Designing a minibinder against a Csu type fimbrial protein

The target is a Csu type fimbrial protein from Burkholderiales, or possibly one domain of it. The binding site lies along its C-terminal strand and takes in a neighboring strand and nearby loops.

Target sequence: MKNKINILCFALAVISSQAVAGTATATFQATATLSSSCVVSATNVNFGTITPEATGTTTATGTITATCSNNVPYNLAISAGSGTTASRTMLGAGSDNTDKLAYNLYTSSSLTTVWGETVGTDTVGLTGNGQAQSSTVYGSLSNNQYLKPDTYTDNLTVTLSY

Starting binder, 85 residues: GRRRQYTLNSELNLDGDVAATLTATATYDDDGDDDVDARFLVEARFADGRRQLTTIAPRRIRKAEVPRELEQFLQRALEEARRRR

Predicted starting complex, target first:
């Protein structure tokens, strides 16, 4: 009975080193400054042919289109033209025609608030959203004006303040 | 057609100081016709930081008159800027 034989097995451990690639980083800034900006355009208001014996009023519309930077408040004013904002007039094209065609321009289809030229009083205020925004100009005139037959015009400016 | 543009620059001076700078621009397409639909624009930059854009709906005018009409539009804008300050 028995010699105990201890067989000691030697395992060769292979130590593998794994190379870890380093990464170096650096930072820089890209910067830009955007200033506030607006663009504006307008259409004509054309009342067409007026028949003086007709009762009531003739209406017509125009459009002011503005694009302002997002969150930029702005104001739209319309000039008085040849008359005053309270009493606008169109002038005839004919030589020696001194007749004036009374009309006005309004901020809504109710024709109650005149679109004028004084910020804080009778202009339209909006806030830009980076998109085209359209505002309608409502024109009205009384038909019963017995003036010299002619083409009547008024030259108006739109001022956008921002 | 070809897009044409005229530009004028001016200053509003009050008591020796520049109160505003104005840039007037007329733009139209030149299709060879003697008359064009011109757009006029004035940008006013006030010393206090306010900005205003003044325009009209397009006008059918003689092409040869566009520079003179732009000068007249600029002069009206200058007068208006003087009144509103």

At the start, binder strand 4 pairs with the target's C-terminal strand: binder Arg51, Leu53 and Thr55 make backbone hydrogen bonds with target Tyr162, Leu160 and Val158, respectively. Binder helix 1 lies alongside, resting its Phe73 on target Thr157.

All structures and outcomes here come from computation, and none has been measured in the laboratory. Each mutant alters the binder and is compared with the baseline, the best design up to that point.

1. Problem: What happens when E43I in strand 3, R51T in strand 4 and A57Y in the following loop are made together? Solution: Predicted affinity falls steeply, and the mutant is dropped. In the baseline, binder Arg51 engages target Ser36 and Tyr162, binder Ala57 rests on target Thr43 and Asn44, and binder Glu43 only grazes the target. The mutant cannot be placed reliably, and the damage cannot be assigned to any one mutation.

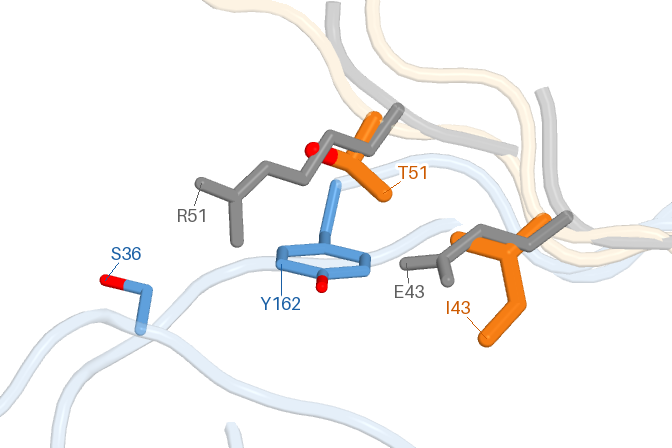
R51T and E43I near target Ser36 and Tyr162, with old side chains in gray, new ones in orange and target residues in blue. Here and below, any dashes link polar atoms that lie close in one sampled model; only those that persist from model to model count as bonds in the text.

2. Problem: Does it matter if G32D puts a negative charge in a binder loop? Solution: Predicted affinity is essentially unchanged, so the baseline stays. Neither glycine nor aspartate keeps a lasting contact with the target, which probably explains the indifference.

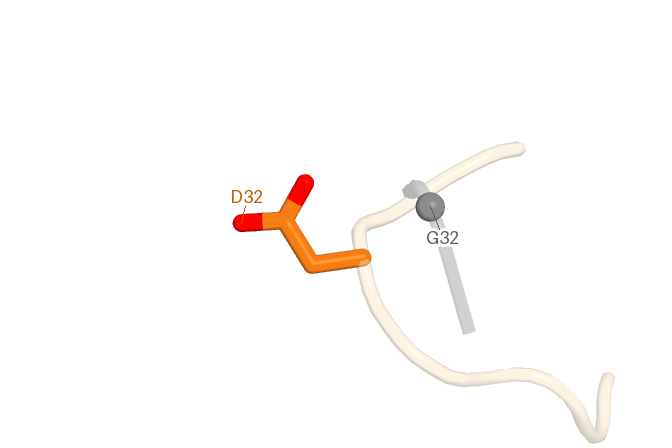
G32D, with no target residue close enough to be drawn.

3. Problem: How does strand 4 respond to R51I, which introduces a branched hydrophobic residue? Solution: The modelled interface deteriorates, and arginine is retained. Binder Arg51 hydrogen bonds to the backbone of target Ser36, and both packs and pairs with target Tyr162. With isoleucine the binder docks differently: the residue contacts target Cys38, Val40, Leu160 and Tyr162, and its backbone pairs with Leu160. A hydrophobic side chain here may pull the strand out of register.

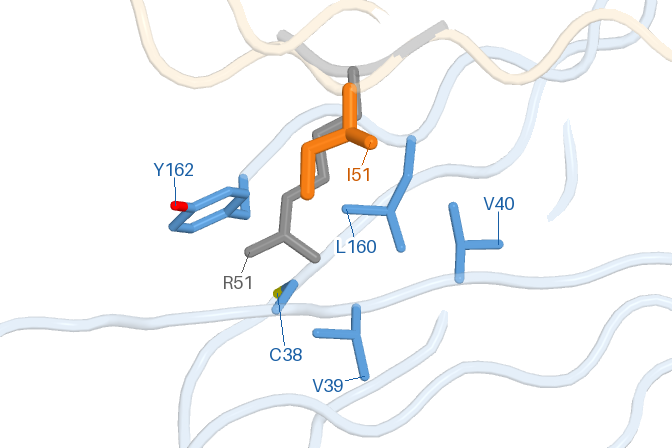
R51I with target Cys38, Val40, Leu160 and Tyr162, the old binder superimposed on the new pose.

4. Problem: What does Q52K, an amide exchanged for a positive charge in strand 4, do? Solution: It is expected to reduce affinity and is not kept. Lysine lies against target Thr159 and Ser161 as glutamine does, but lacks the hydrogen bond to Ser161. Binder Phe73 also loses its contact with target Thr157, so the cost may extend to the helix.

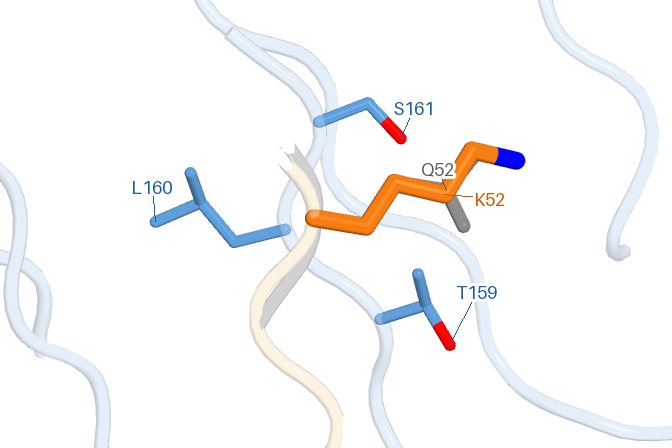
Q52K beside target Thr159, Leu160 and Ser161.

5. Problem: Suppose R50M and Q52M in strand 4 are combined with P58I in the next loop: what follows? Solution: The calculation strongly disfavors this mutant, and the baseline stands. Binder Arg50 and Pro58 only skim the target, whereas binder Gln52 makes a hydrogen bond to target Ser161 that methionine is ill suited to replace. That loss may contribute, but no dependable complex emerges and the mutations are not separated.

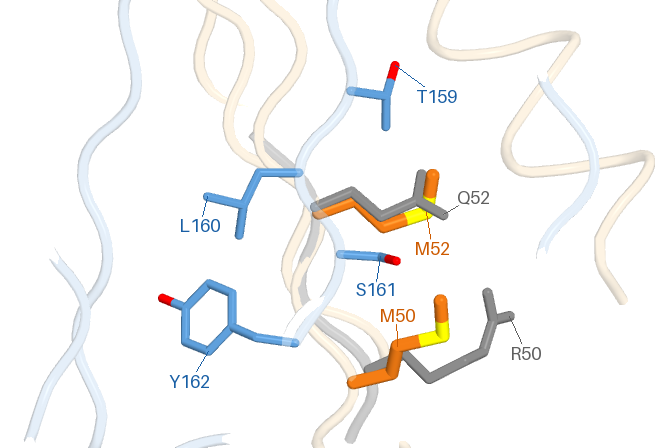
Q52M and R50M near target Thr159, Leu160, Ser161 and Tyr162.

6. Problem: What is the effect of L53D, in the middle of strand 4? Solution: Predicted affinity falls sharply, so leucine stays. Binder Leu53 nestles against target Cys38, Val39 and Val40 while its backbone pairs with target Leu160. With aspartate, the binder's position becomes uncertain. Burying a carboxylate against this nonpolar patch would strip away its water with little in return, a likely reason for the loss.

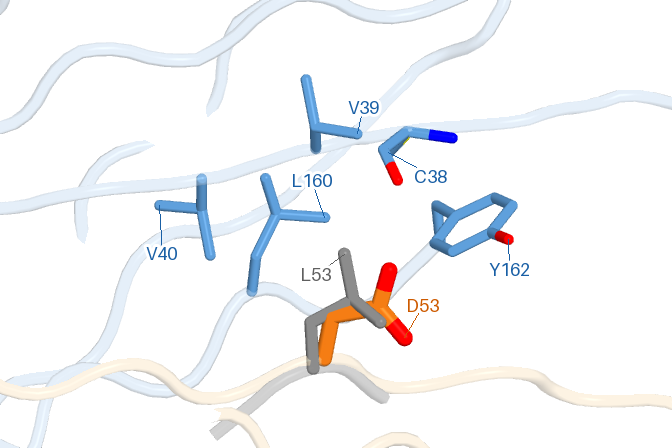
L53D, overlaid on the earlier pose, with target Cys38, Val39, Val40 and Leu160.

7. Problem: How does R84F, in the binder's C-terminal tail, fare? Solution: Predicted affinity rises, and this mutant becomes the baseline. Arginine merely brushes target Thr159, whereas phenylalanine settles against target Val119 and Ser161. The ring appears to give the tail a useful packing surface that the flexible, charged side chain does not.

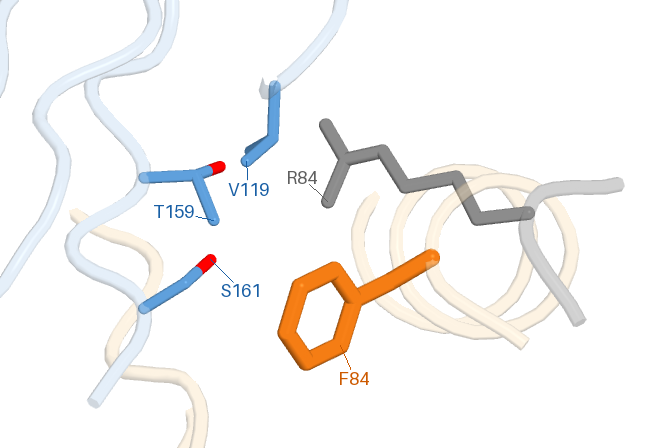
R84F with target Val119, Thr159 and Ser161.

8. Problem: What comes of combining T54Y in strand 4, A57Y in the loop and F73D in helix 1? Solution: The modelled interface deteriorates severely, and none is carried forward. Binder Thr54 and Phe73 both lean on target Thr157, and Thr54 also hydrogen bonds to target Thr159. The mutant has no trustworthy placement. Crowding by either tyrosine and the exchange of a ring for a charge are all plausible causes.

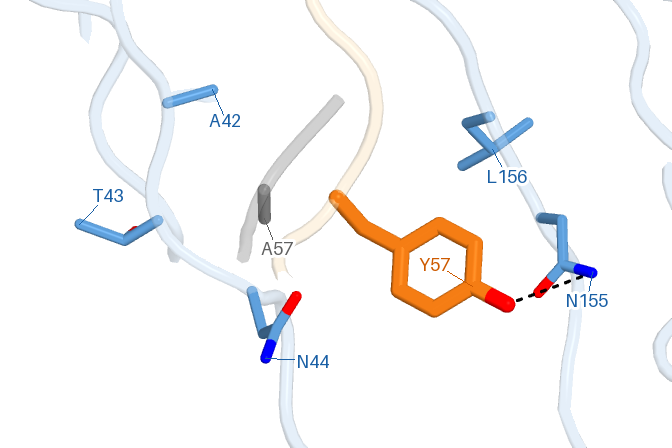
A57Y near target Ala42, Thr43, Asn44 and Leu156.

9. Problem: What does E80Y in helix 1 change? Solution: The modelled interface improves, and E80Y joins the baseline. Binder Glu80 sits near the like charge of target Glu117. Tyrosine removes that pairing, packs against target Ala77, Glu117 and Thr159, and hydrogen bonds to the Glu117 backbone. Binder Phe84 trades its previous contacts for target Glu117 and Thr118, and binder Gln52 loses its hydrogen bond to target Ser161. Relieved repulsion and new contacts seem to outweigh the losses.

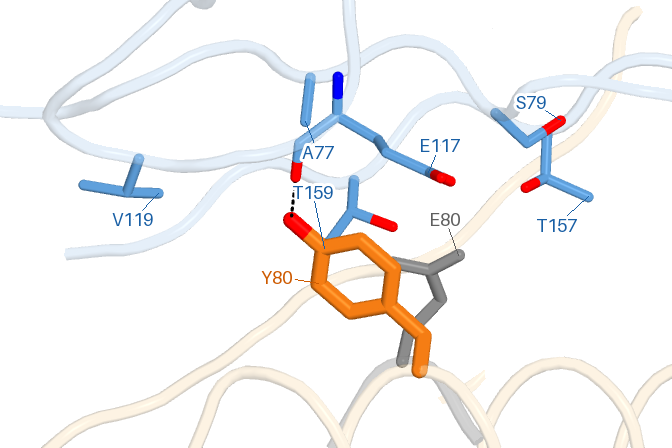
E80Y among target Ala77, Glu117, Val119 and Thr159.

10. Problem: Does E43V, in strand 3, make a difference? Solution: The calculation rates it about level with the baseline, and it is not adopted. Binder Glu43 has only a glancing contact with target Tyr162, and valine makes no persistent one, so little seems to be at stake.

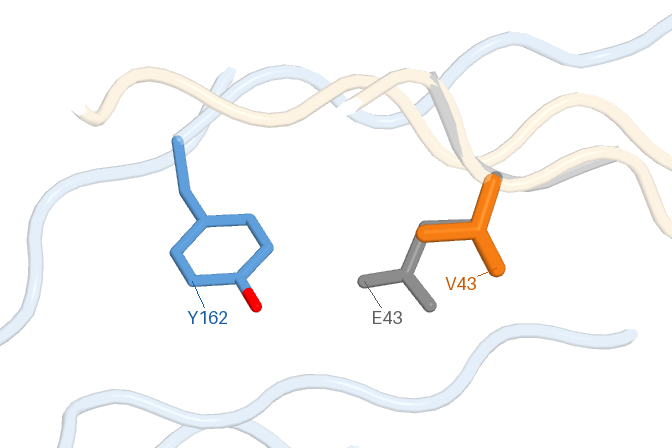
E43V with target Tyr162.

11. Problem: What results from R45E in strand 3 together with I56A and A57P in the loop after strand 4? Solution: The combination is expected to enhance affinity, and all three enter the baseline. Binder Pro57 keeps alanine's contacts with target Thr43 and Asn44 and adds target Ala42. Binder Ala56 largely gives up isoleucine's packing against target Leu156, while position 45 has no stable target contact either way. Proline may stiffen the loop in a suitable shape, though its share is not isolated.

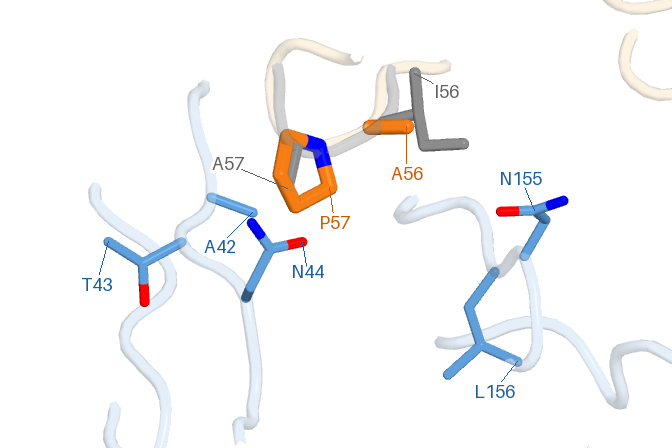
A57P and I56A beside target Ala42, Thr43, Asn44 and Leu156.

12. Problem: What happens when Y80F removes the hydroxyl from the helix 1 tyrosine? Solution: Predicted affinity falls a long way, and tyrosine stays. Phenylalanine could in principle pack similarly, but it cannot make the side-chain hydrogen bond to the backbone of target Glu117, and no reliable complex is predicted. The hydroxyl therefore seems important. Still, earlier designs with binder Glu80 dock without that bond, so its loss may not explain the whole drop.

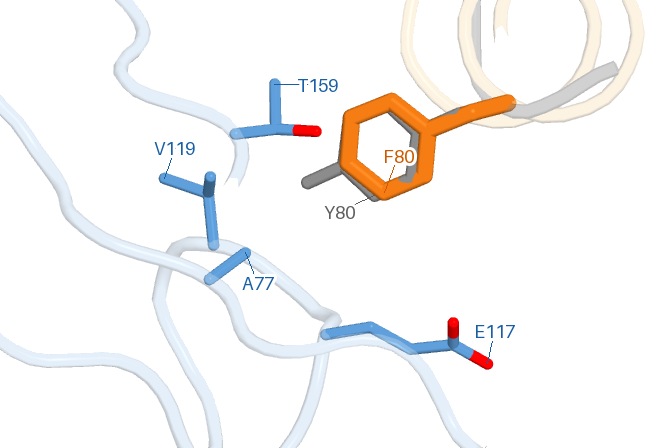
Y80F, overlaid on the earlier pose, with target Ala77, Glu117, Val119 and Thr159.

13. Problem: How does the loop take P57T, which brings in a hydroxyl? Solution: The calculation disfavors it, so proline remains. Threonine still contacts target Ala42, Thr43 and Asn44 and even adds a hydrogen bond to Asn44. However, binder Arg51 loses a hydrogen bond that it now makes to target Tyr162 in the baseline. Proline's rigidity may be worth more than an extra polar contact.

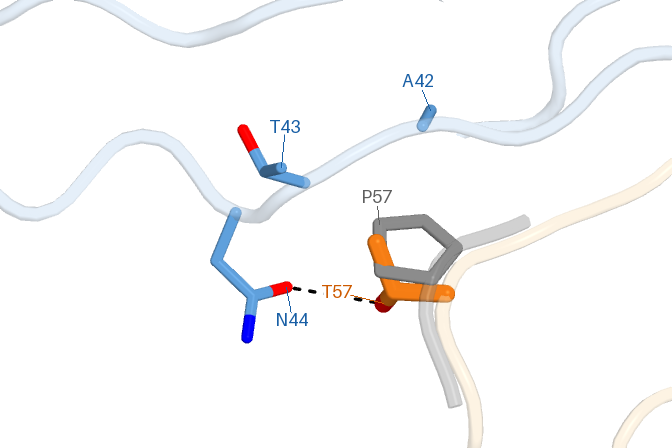
P57T against target Ala42, Thr43 and Asn44.

14. Problem: What about R59N, in strand 5? Solution: Predicted affinity holds roughly steady, and the baseline is kept. Binder Arg59 scarcely reaches target Asn155, and the shorter asparagine has no consistent contact. Binder Gln52 also stops packing against target Ser161, apparently at little cost.

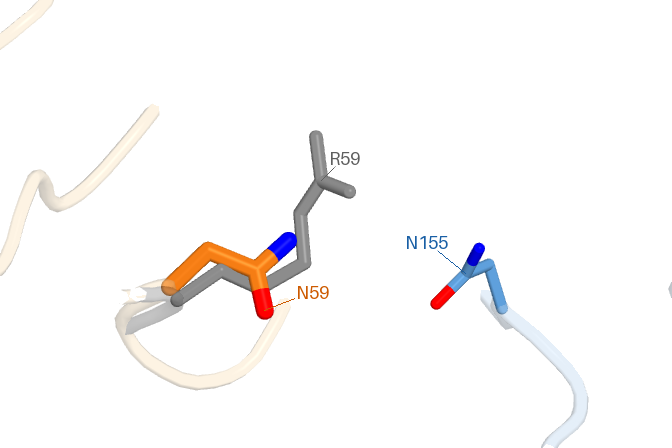
R59N near target Asn155.

15. Problem: How do R50F and T54L in strand 4 behave alongside Y80W in helix 1? Solution: Together they are expected to reduce affinity greatly, and they are discarded. Leucine cannot reproduce the hydrogen bond from binder Thr54 to target Thr159, and tryptophan is bulkier than tyrosine and lacks its hydroxyl. Binder Arg50 hardly meets the target. With no credible docking for the mutant, the cause remains open.

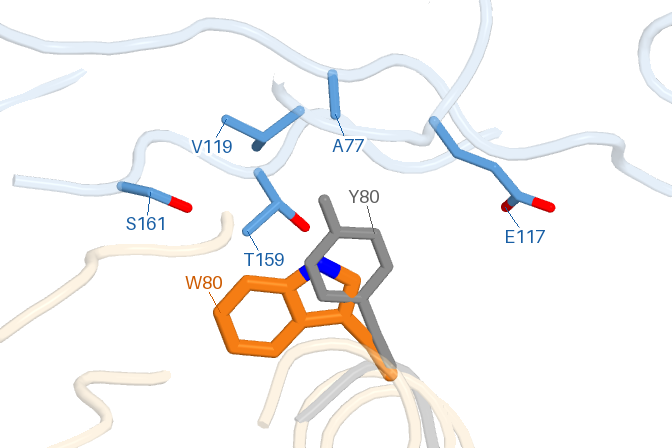
Y80W, overlaid on the earlier pose, with target Ala77, Glu117, Val119 and Thr159.

16. Problem: What if charges are rearranged by R51L and Q52E in strand 4 and Y80R in helix 1? Solution: The modelled interface deteriorates drastically, leaving the baseline in place. All three original residues engage the target: binder Arg51 at target Tyr162, binder Gln52 at target Thr159 and Ser161, and binder Tyr80 around target Glu117. The mutant finds no well-defined position, perhaps because strand and helix are disturbed at once.

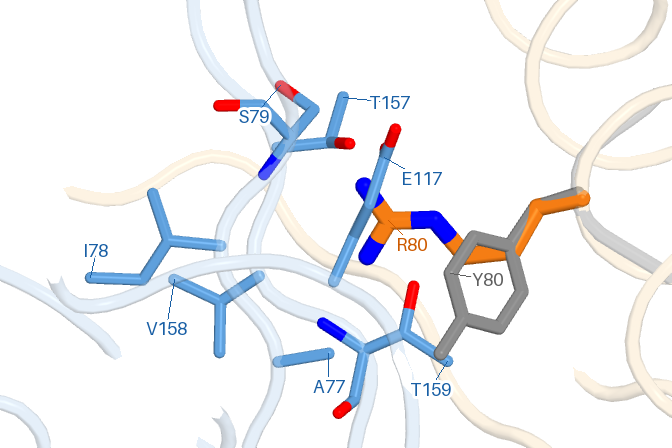
Y80R, overlaid on the earlier pose, with target Ala77, Ser79, Glu117 and Thr159.

17. Problem: Where do L53F in strand 4, P57H in the loop and the reversion F84R in the tail lead? Solution: Predicted affinity falls heavily, and none is retained. Binder Phe53 keeps leucine's backbone pairing and its contacts with target Cys38 and Tyr162, but loses target Val39 and Val40. Binder Arg84 holds target Thr118 but not Glu117, and binder Arg51 loses a hydrogen bond to target Tyr162. New hydrogen bonds from binder His57 to target Asn44 and the Ala42 backbone apparently cannot compensate.

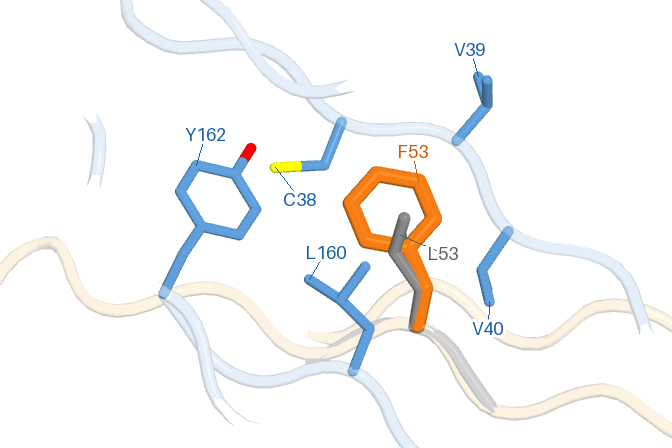
L53F with target Cys38, Val39, Val40, Leu160 and Tyr162.

18. Problem: What does R51Q, polar but uncharged, do in strand 4? Solution: It is strongly disfavored by the calculation, and arginine stays. Binder Arg51 holds target Tyr162 through backbone pairing, a further hydrogen bond and packing. Glutamine only grazes that residue, the binder shifts, and binder Gln52 loses contact with target Ser161. Since isoleucine also fares worse, arginine's reach and charge may both help locate this end of the strand.

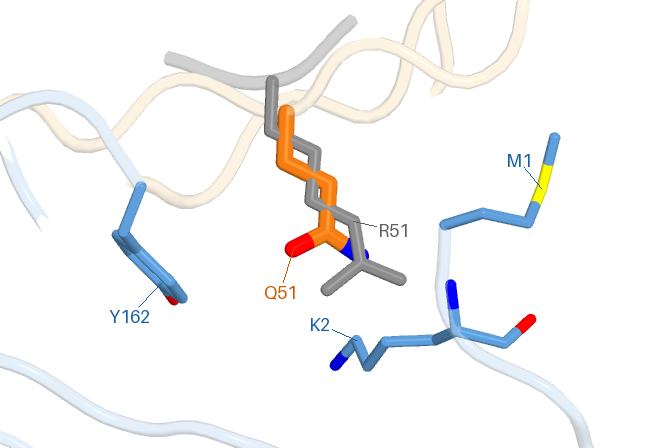
R51Q with target Met1, Lys2 and Tyr162, the old binder superimposed on the new pose.

The best design overall is mutant 11, which carries R45E, I56A, A57P, E80Y and R84F. The calculation favors it far above the start and predicts its interface with confidence, including a salt bridge between binder Arg83 and target Glu117.

Final binder: GRRRQYTLNSELNLDGDVAATLTATATYDDDGDDDVDARFLVEAEFADGRRQLTTAPPRRIRKAEVPRELEQFLQRALEYARRFR

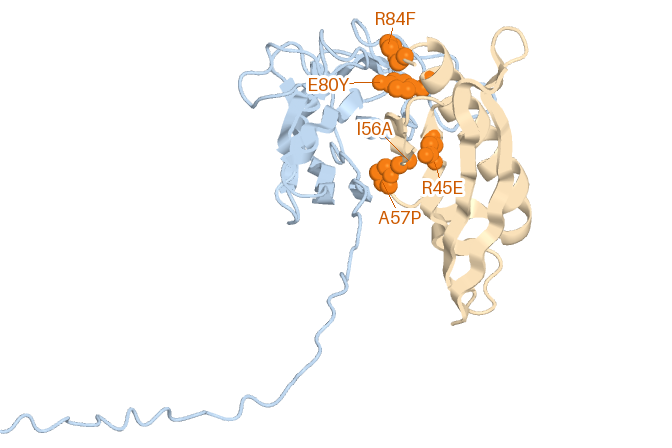
The final complex, with the target pale blue, the binder pale orange and side chains that differ from the start as orange spheres.

What, then, does this target want from a binder? The predictions favor a strand paired with the target's C-terminal strand through binder positions 51, 53 and 55. They favor arginine at 51, against target Tyr162, and an aliphatic leucine at 53, on the nonpolar patch of target Cys38, Val39 and Val40. Neutral polar binder residues Gln52 and Thr54 suit the hydroxyl-rich face formed by target Thr157, Thr159 and Ser161. Binder Thr55 and Phe73 add packing, although neither they nor Thr54 are tested alone.

Beyond the strand, the predictions favor proline at binder position 57, against target Ala42 to Asn44, tyrosine at 80, offering both a ring and a hydroxyl to target Glu117, and phenylalanine at 84, beside target Glu117 and Thr118. They argue against an acid at 53 or 80, lysine at 52, shorter replacements for binder Arg51 and removal of the binder Tyr80 hydroxyl. The single mutations tried at binder positions 32, 43 and 59, which make little or no contact, leave predicted affinity about the same.